Researcher: The target is a MoaD/ThiS family protein from a Gammaproteobacteria bacterium.

Target sequence: MPRVEVPPRYRVPTGGEASIEVSAKTVRGCIEAVEDKYPGFQKLVFDSKGVQKLFVSFFINGEALARDEIETPLKQDDSLEIVAAIAGG

Starting nanobody: QVQLQESGGGLVQPGGSLRLSCAASGSTSNIFLTGWYRQAPGKQREQVATINDDGNTHYADSVKGRFTISRDNAKNTVYLQMNSLKPEDTAVYYCNALSFIDDDDYGESWGQGTQVTVSS

Predicted structure:
Amino acid sequence: MPRVEVPPRYRVPTGGEASIEVSAKTVRGCIEAVEDKYPGFQKLVFDSKGVQKLFVSFFINGEALARDEIETPLKQDDSLEIVAAIAGG
Amino acid sequence: QVQLQESGGGLVQPGGSLRLSCAASGSTSNIFLTGWYRQAPGKQREQVATINDDGNTHYADSVKGRFTISRDNAKNTVYLQMNSLKPEDTAVYYCNALSFIDDDDYGESWGQGTQVTVSS
């Protein structure tokens, strides 16, 4: 199962859990699966229109994913890292 | 800005019940997640229960079936009904809310906490 690495700033909804294994096949699917377990999580990642937030980036196995490629397939042992950048930070 | 005020804590015997309230004020229409967390002396703070703006809930395994989180939107208040209380539920209970600041950022507010003590 792919693993979602949650940035520290996003861990209040996940109860402090930093790494969550999910049953999903795409980047979007991984975020939806975390949301199913921890309601409210996806609102940190996507805006009200379902678009990836400006300061949110995804990395698959350490390589950055271009914006709007959230349907990118994931392999069974892939690591999806969510990075939340803020101005000045 | 969102301010949170907890109430309803107290001393109760094992097997008893308490209902905690978390009243929100300020920019409450932007809240998308509210939750209860607790911290016992010498322990890390742990998530107890959460409710999102669609009414979907999550519970820690240790409280499932005994605690219920609910929301009254007319009062901007989130409740935690705690039944079948055990001594291990003794802790300071904190309310937390996440609210949108803008399209890309969110704010986090904590209450000051309310003590729940379960002892015979």

Modeller: All the structures and binding outcomes here are computed predictions, not measurements.

Researcher: Numbering each chain sequentially, the first round puts Leu98Ile and Phe100Val into the binder's CDR3 loop. Leu98 rests on target Pro13, and Phe100 on target Lys43. Does the pair favour binding or disfavour it?

Modeller: The prediction strongly disfavours it, so the starting design remains the running best. No reliable bound arrangement emerges. Side chains that branch nearer the backbone may fit these spots poorly, though either mutation could be responsible.

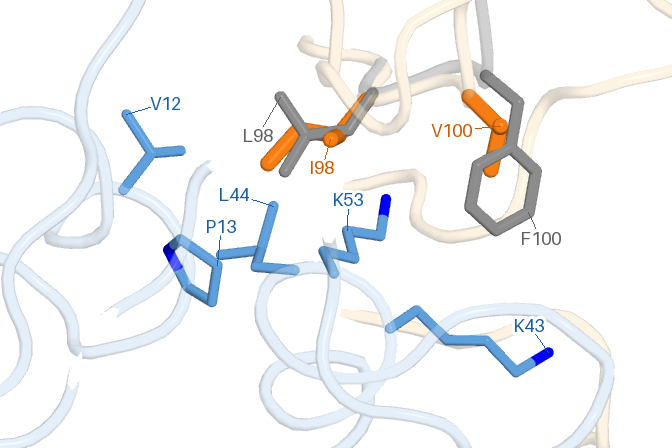
Leu98Ile and Phe100Val are overlaid on the earlier pose, with old side chains gray, new ones orange, and target Val12, Pro13, Lys43, Leu44 and Lys53 blue. Only one of the repeated predictions is pictured each time, with dashes for its possible hydrogen bonds; only those that persist from model to model count as bonds in the text.

Researcher: Next come Phe32Tyr in CDR1 and Asp105Ile in CDR3. Phe32 lies against target Lys43 and Leu44, while Asp105 forms a salt bridge with target Arg9. Does affinity go up or down?

Modeller: Far down, in the prediction, and the binder's placement becomes uncertain. Isoleucine cannot keep the salt bridge, and tyrosine adds a hydroxyl to a greasy contact. Either might explain it.

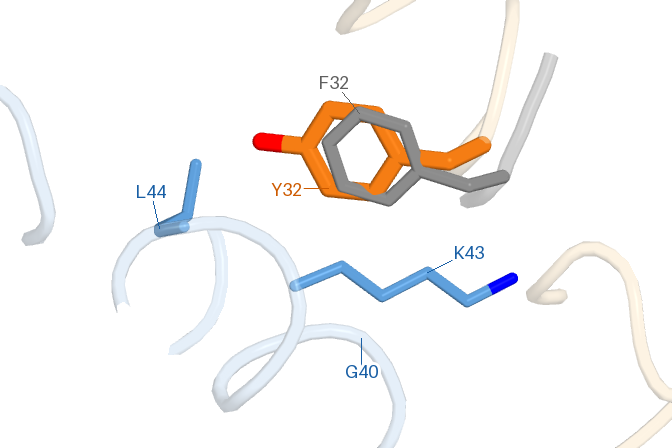
Phe32Tyr is shown with target Gly40, Lys43 and Leu44.

Researcher: Binder Leu33, in CDR1, touches target Pro13. Binder His58, in CDR2, hydrogen bonds to the target's Lys37 backbone and touches its Tyr38. Where does a variant with Leu33Met, His58Tyr and Phe100Ala stand?

Modeller: Far behind the running best in predicted binding, with no dependable complex. Alanine removes the ring resting on target Lys43, a plausible cost, but the other mutations may contribute too.

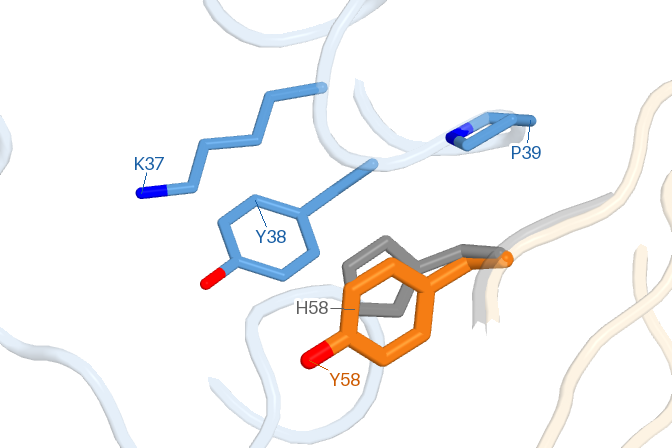
His58Tyr is overlaid on the earlier pose beside target Lys37, Tyr38 and Pro39.

Researcher: Binder Leu33 and Leu98 share target Pro13, and Glu108 in CDR3 grazes target Val12. Do Leu33Phe, Leu98Pro and Glu108Pro undermine the running best?

Modeller: Yes, they severely undermine predicted binding, leaving no trustworthy contacts. Prolines restrict the backbone and may distort CDR3, while phenylalanine may crowd target Pro13.

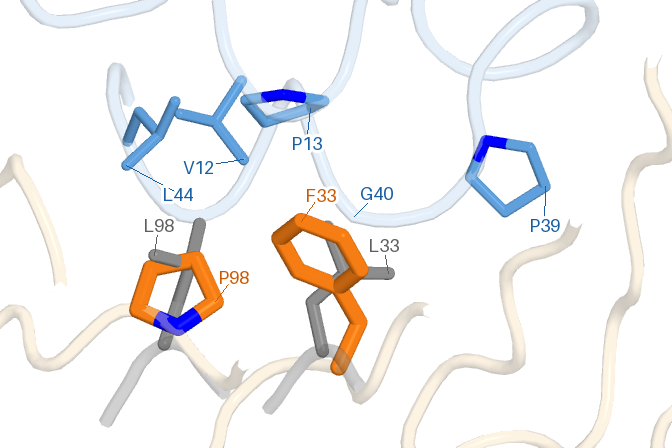
Leu33Phe and Leu98Pro are overlaid on the earlier pose with target Val12, Pro13, Pro39, Gly40 and Leu44.

Researcher: Now Leu33Phe comes with Asn52Arg in CDR2 and Phe100Met. The original residues meet target Pro13, Pro39 and Lys43, respectively. Which binds more strongly, this variant or the running best?

Modeller: The running best, by a wide predicted margin. The variant finds no convincing position. Extra bulk beside the target's prolines may interfere, as may losing the ring at binder position 100.

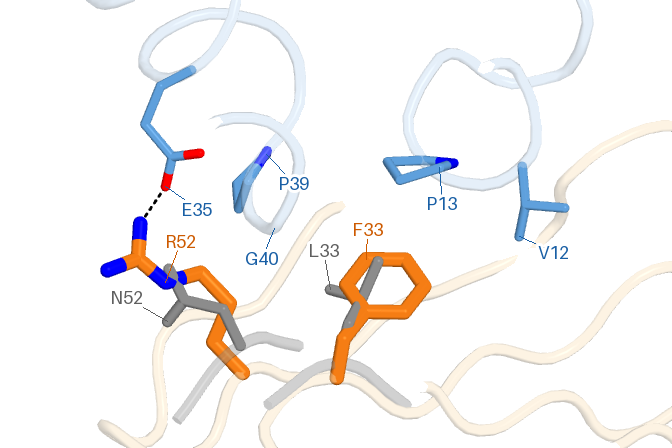
Leu33Phe and Asn52Arg appear with target Val12, Pro13, Glu35, Pro39 and Gly40.

Researcher: Phe32Ile, Leu98Tyr and Phe100Trp replace residues covering target Pro13, Lys43 and Leu44. Is that an upgrade?

Modeller: No, it's a large predicted downgrade, without a well-defined complex. The replacements remain largely hydrophobic, which suggests that shape matters here as well as greasiness.

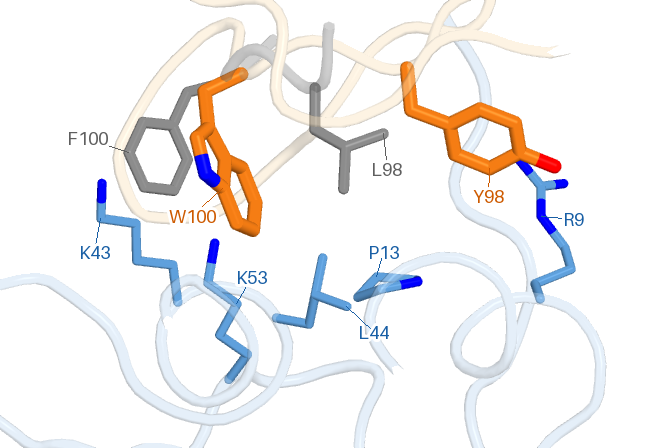
Phe100Trp and Leu98Tyr appear with target Arg9, Pro13, Lys43, Leu44 and Lys53.

Researcher: Asn52Gln and Phe100Trp enlarge residues touching target Pro39 and Lys43. Does that favour binding or disfavour it?

Modeller: It heavily disfavours modelled binding, and the new contacts cannot be assigned. Both mutations roughly preserve the chemistry, so added size may be the difficulty.

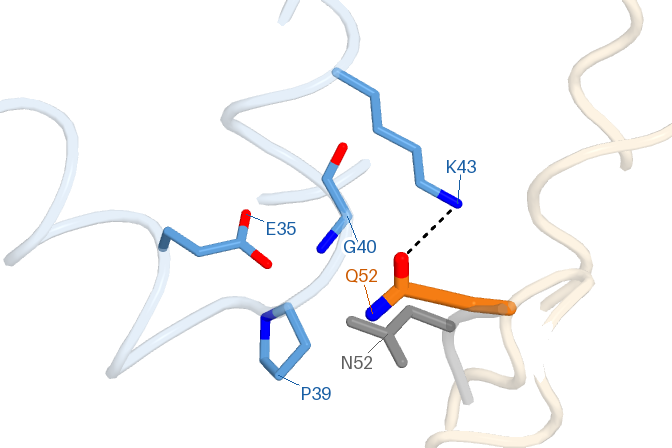
Asn52Gln is shown with target Glu35, Pro39, Gly40 and Lys43.

Researcher: This round pairs Phe32Tyr, at the contact with target Lys43 and Leu44, with Asn56Arg, where CDR2 meets target Pro39. Is affinity pushed up or down?

Modeller: Sharply down, as computed, with no settled placement. Both variants containing Phe32Tyr fare poorly, casting suspicion on the hydroxyl, but neither isolates it.

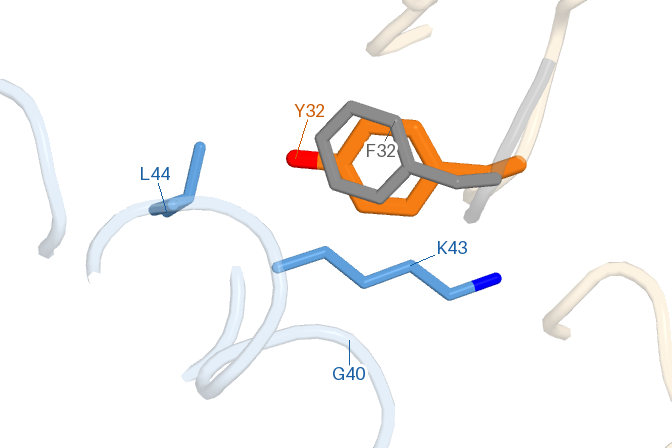
Phe32Tyr appears beside target Gly40, Lys43 and Leu44.

Researcher: Binder Asp53, in CDR2, forms a salt bridge with target Lys43. In CDR3, Asp103's backbone hydrogen bonds to target Lys53, while Tyr106 bonds to the target's Arg9 backbone and touches its Tyr10 and Leu44. Where do Asp53Tyr, Asp103Phe and Tyr106Gly leave the binder?

Modeller: Far behind the running best in predicted binding, with its position unresolved. Removing both a charge pair and an aromatic contact probably takes away too much support.

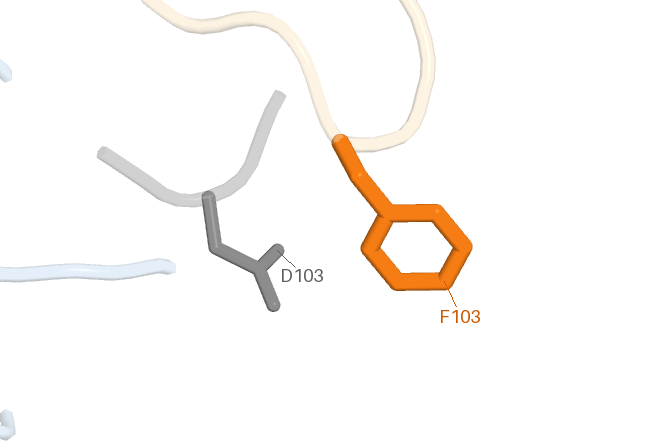
Asp103Phe is overlaid on the earlier pose, with no target residue near enough to draw.

Researcher: Take Asp53Ser and Thr57Gln in CDR2. Asp53 pairs with target Lys43, and Thr57 only brushes target Pro39. Do these undermine the running best?

Modeller: Yes, predicted binding suffers greatly, and no clear interface remains. I suspect the lost salt bridge, since Thr57 makes so little contact, but the effects are not separated.

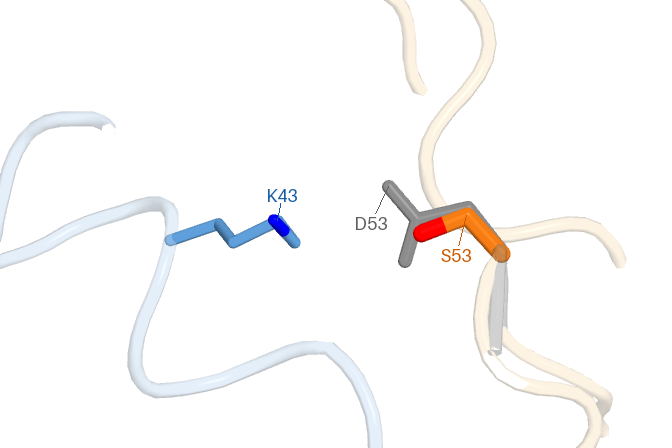
Asp53Ser is shown with target Lys43.

Researcher: Next are Asp104Glu and Glu108Ile in CDR3. Asp104 hydrogen bonds to the target's Leu54 backbone and touches its Leu54 and Phe55; Glu108 skims target Val12. How does the variant rank against the running best?

Modeller: The variant is predicted to bind more strongly and becomes the running best. Glu104 keeps the hydrogen bond and lies against target Lys53 and Leu54, while Ile108 settles onto target Val12. That packing may outweigh two apparent costs: Glu104 nears negatively charged target Asp47, and binder Asp103 loses its bond to target Lys53. Neither mutation can take sole credit.

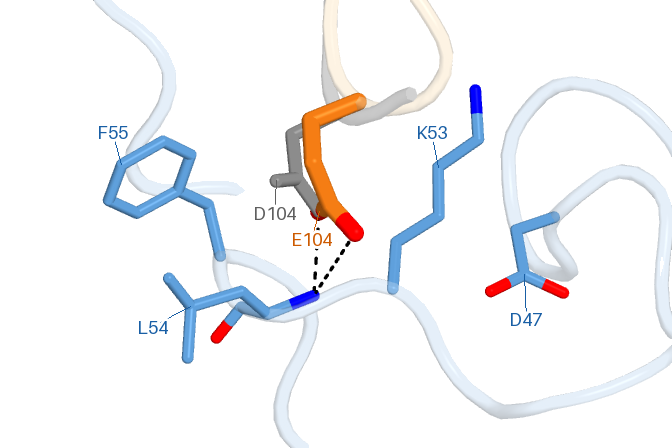
Asp104Glu is shown with target Asp47, Lys53, Leu54 and Phe55.

Researcher: Binder Tyr106 bonds to the target's Arg9 backbone and leans on its Tyr10 and Leu44. Is Tyr106Phe alone an upgrade?

Modeller: Yes, it's a predicted upgrade, and it carries forward. Phe106 nestles against target Arg9, Tyr10 and Leu44 and hydrogen bonds to that arginine through its own backbone, although binder Ile108 slips off target Val12. This patch seems to prefer a plain ring, perhaps because there is no hydroxyl to pull away from water.

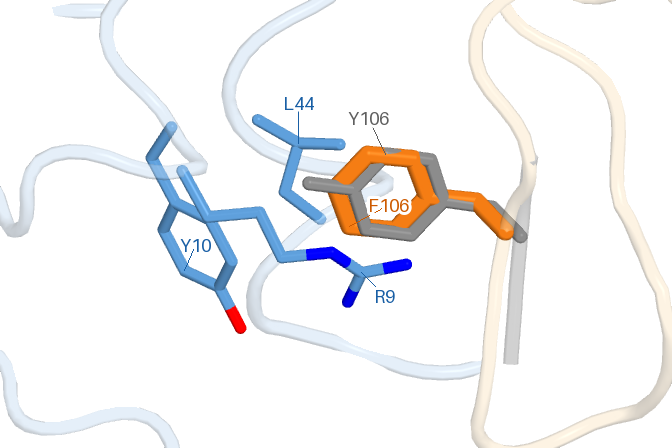
Tyr106Phe is shown with target Arg9, Tyr10 and Leu44.

Researcher: Binder Phe32 and Phe100 both touch target Lys43, and Phe32 also meets target Leu44. Do Phe32Asp and Phe100Tyr favour binding or disfavour it?

Modeller: They strongly disfavour predicted binding and are dropped. No credible complex forms. Aspartate might seem a natural partner for lysine, but covering the lysine's hydrocarbon stem may matter more here. The added tyrosine hydroxyl could also hurt.

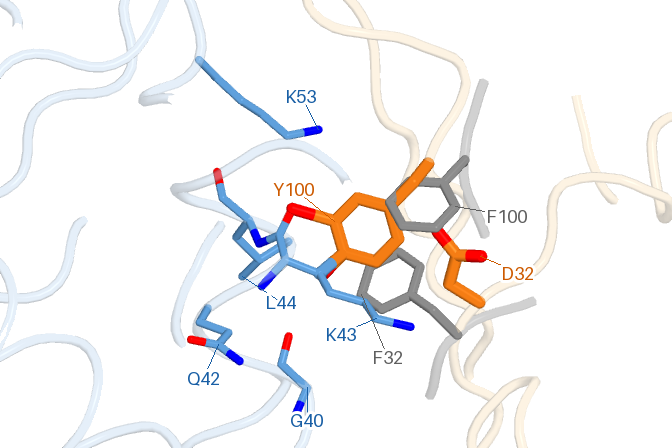
Phe100Tyr and Phe32Asp appear with target Gly40, Gln42, Lys43, Leu44 and Lys53.

Researcher: Binder Asn56 rests on target Pro39. Does Asn56Leu push affinity up or down?

Modeller: Neither direction, it seems from the prediction, so asparagine stays. Leucine touches the same proline, and binder Leu98 gains contact with target Val12. Position 56 apparently accepts either a polar or a greasy side chain of this size.

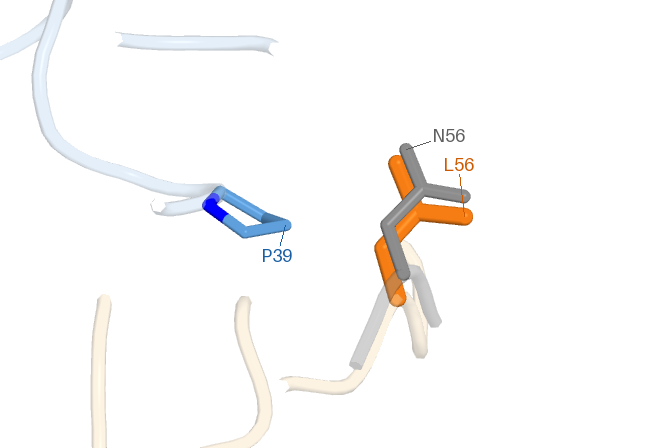
Asn56Leu is shown with target Pro39.

Researcher: Binder Asn52 touches target Pro39, and binder Asp103 now sits against the similarly charged target Asp47. Where does Asn52Met with Asp103Glu stand?

Modeller: About level with the running best in predicted binding, so neither is kept. Met52 reaches target Pro39, Gly40 and Lys43. Glu103 hydrogen bonds to the side chain and backbone of target Ser48 but remains near target Asp47. Binder His58 gains contact with target Pro39, and binder Leu98 replaces binder Trp110 against target Val12. The cost of ordering longer, flexible side chains may offset the gains.

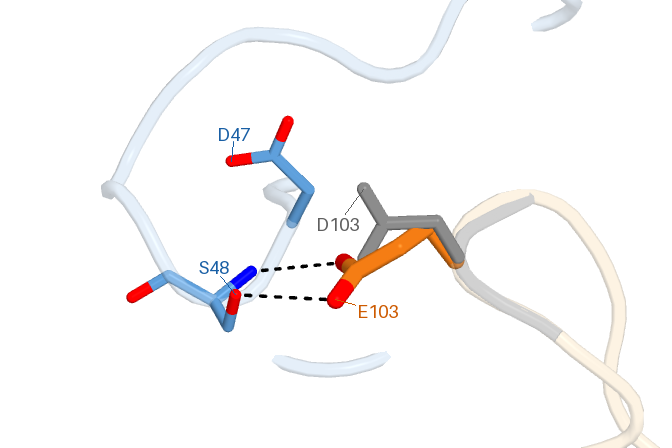
Asp103Glu is shown with target Asp47 and Ser48.

Researcher: Binder Leu33 lies on target Pro13. Does Leu33Asn undermine what the running best does well?

Modeller: Yes, it greatly undermines predicted binding, so leucine stays. Asn33 gives up that contact and hydrogen bonds to the backbone of target Pro39, while binder Leu98 and Ile108 pick up target Val12. These additions apparently cannot replace hydrophobic cover on target Pro13.

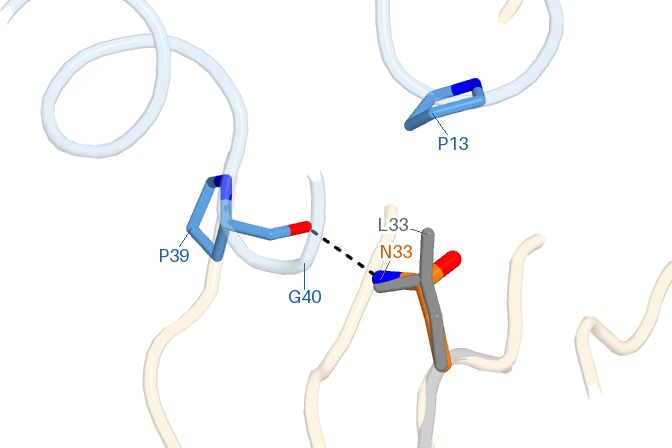
Leu33Asn is shown with target Pro13, Pro39 and Gly40.

Researcher: Consider Asn52Asp, Asp54Arg and Glu104Gln. Asn52 touches target Pro39, Asp54 in CDR2 has no steady partner, and Glu104 meets target Lys53 and Leu54, bonding to the latter's backbone. Which binds more strongly, variant or running best?

Modeller: The variant appears stronger in the prediction and becomes the running best. Gln104 keeps those contacts without a negative charge, and Asp52 still touches target Pro39. Binder Asp103 gains contact with target Ser48, while binder Trp110 leaves target Val12. Yet Asp52 is near target Glu35 and Arg54 near target Lys43, both pairings of like charge, so the contacts do not readily explain the gain.

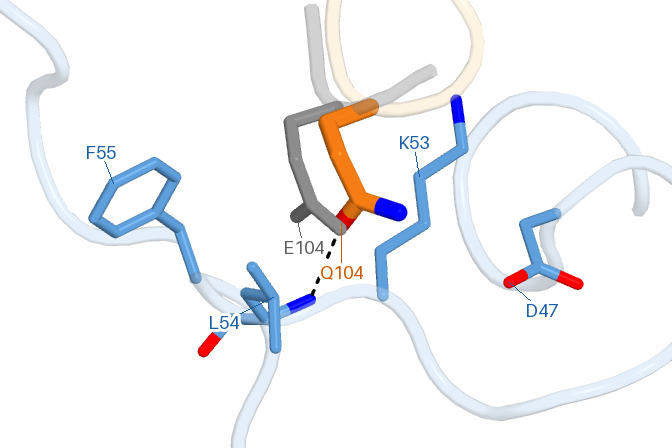
Glu104Gln is shown with target Asp47, Lys53, Leu54 and Phe55.

Researcher: Which design is best overall?

Modeller: The one carrying Asn52Asp, Asp54Arg, Asp104Gln, Tyr106Phe and Glu108Ile relative to the start. It is predicted to bind far better than the starting nanobody, with a confidently modelled interface.

Final sequence: QVQLQESGGGLVQPGGSLRLSCAASGSTSNIFLTGWYRQAPGKQREQVATIDDRGNTHYADSVKGRFTISRDNAKNTVYLQMNSLKPEDTAVYYCNALSFIDDQDFGISWGQGTQVTVSS

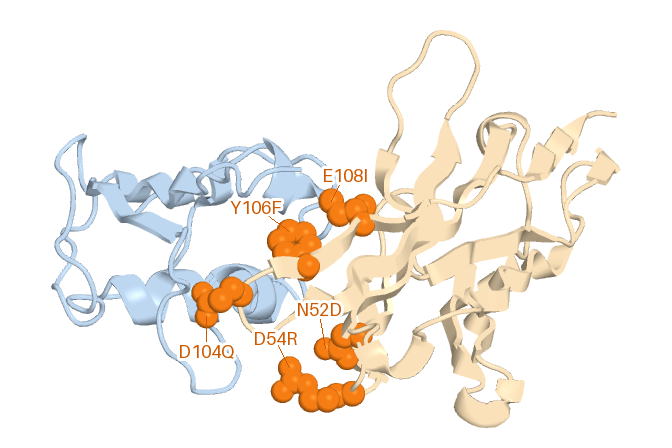
The whole final complex shows the target in pale blue and the binder in pale orange, with side chains that differ from the start as orange spheres.

Researcher: What does this target want from a binder?

Modeller: The predictions favour closely fitted hydrophobic contacts: binder Leu33 and Leu98 on target Pro13, binder Phe32 and Phe100 around target Lys43, and binder Phe106 against target Arg9, Tyr10 and Leu44. Single mutations support the choices at 33 and 106; the others rest on combined changes.

Around these, the favoured designs keep binder Asp53 and Asp105 paired with target Lys43 and Arg9. They also hydrogen bond to the target's backbone through binder His58, position 104, where glutamate and glutamine both serve, and the framework's Tyr37 and Gln47, which are never varied. Binder position 56 accepts asparagine or leucine.

The predictions argue against asparagine at binder position 33, and against combinations that reshape the leucine pair, replace Phe32 or Phe100, or remove either salt bridge. Extra contacts alone do not ensure better predicted binding.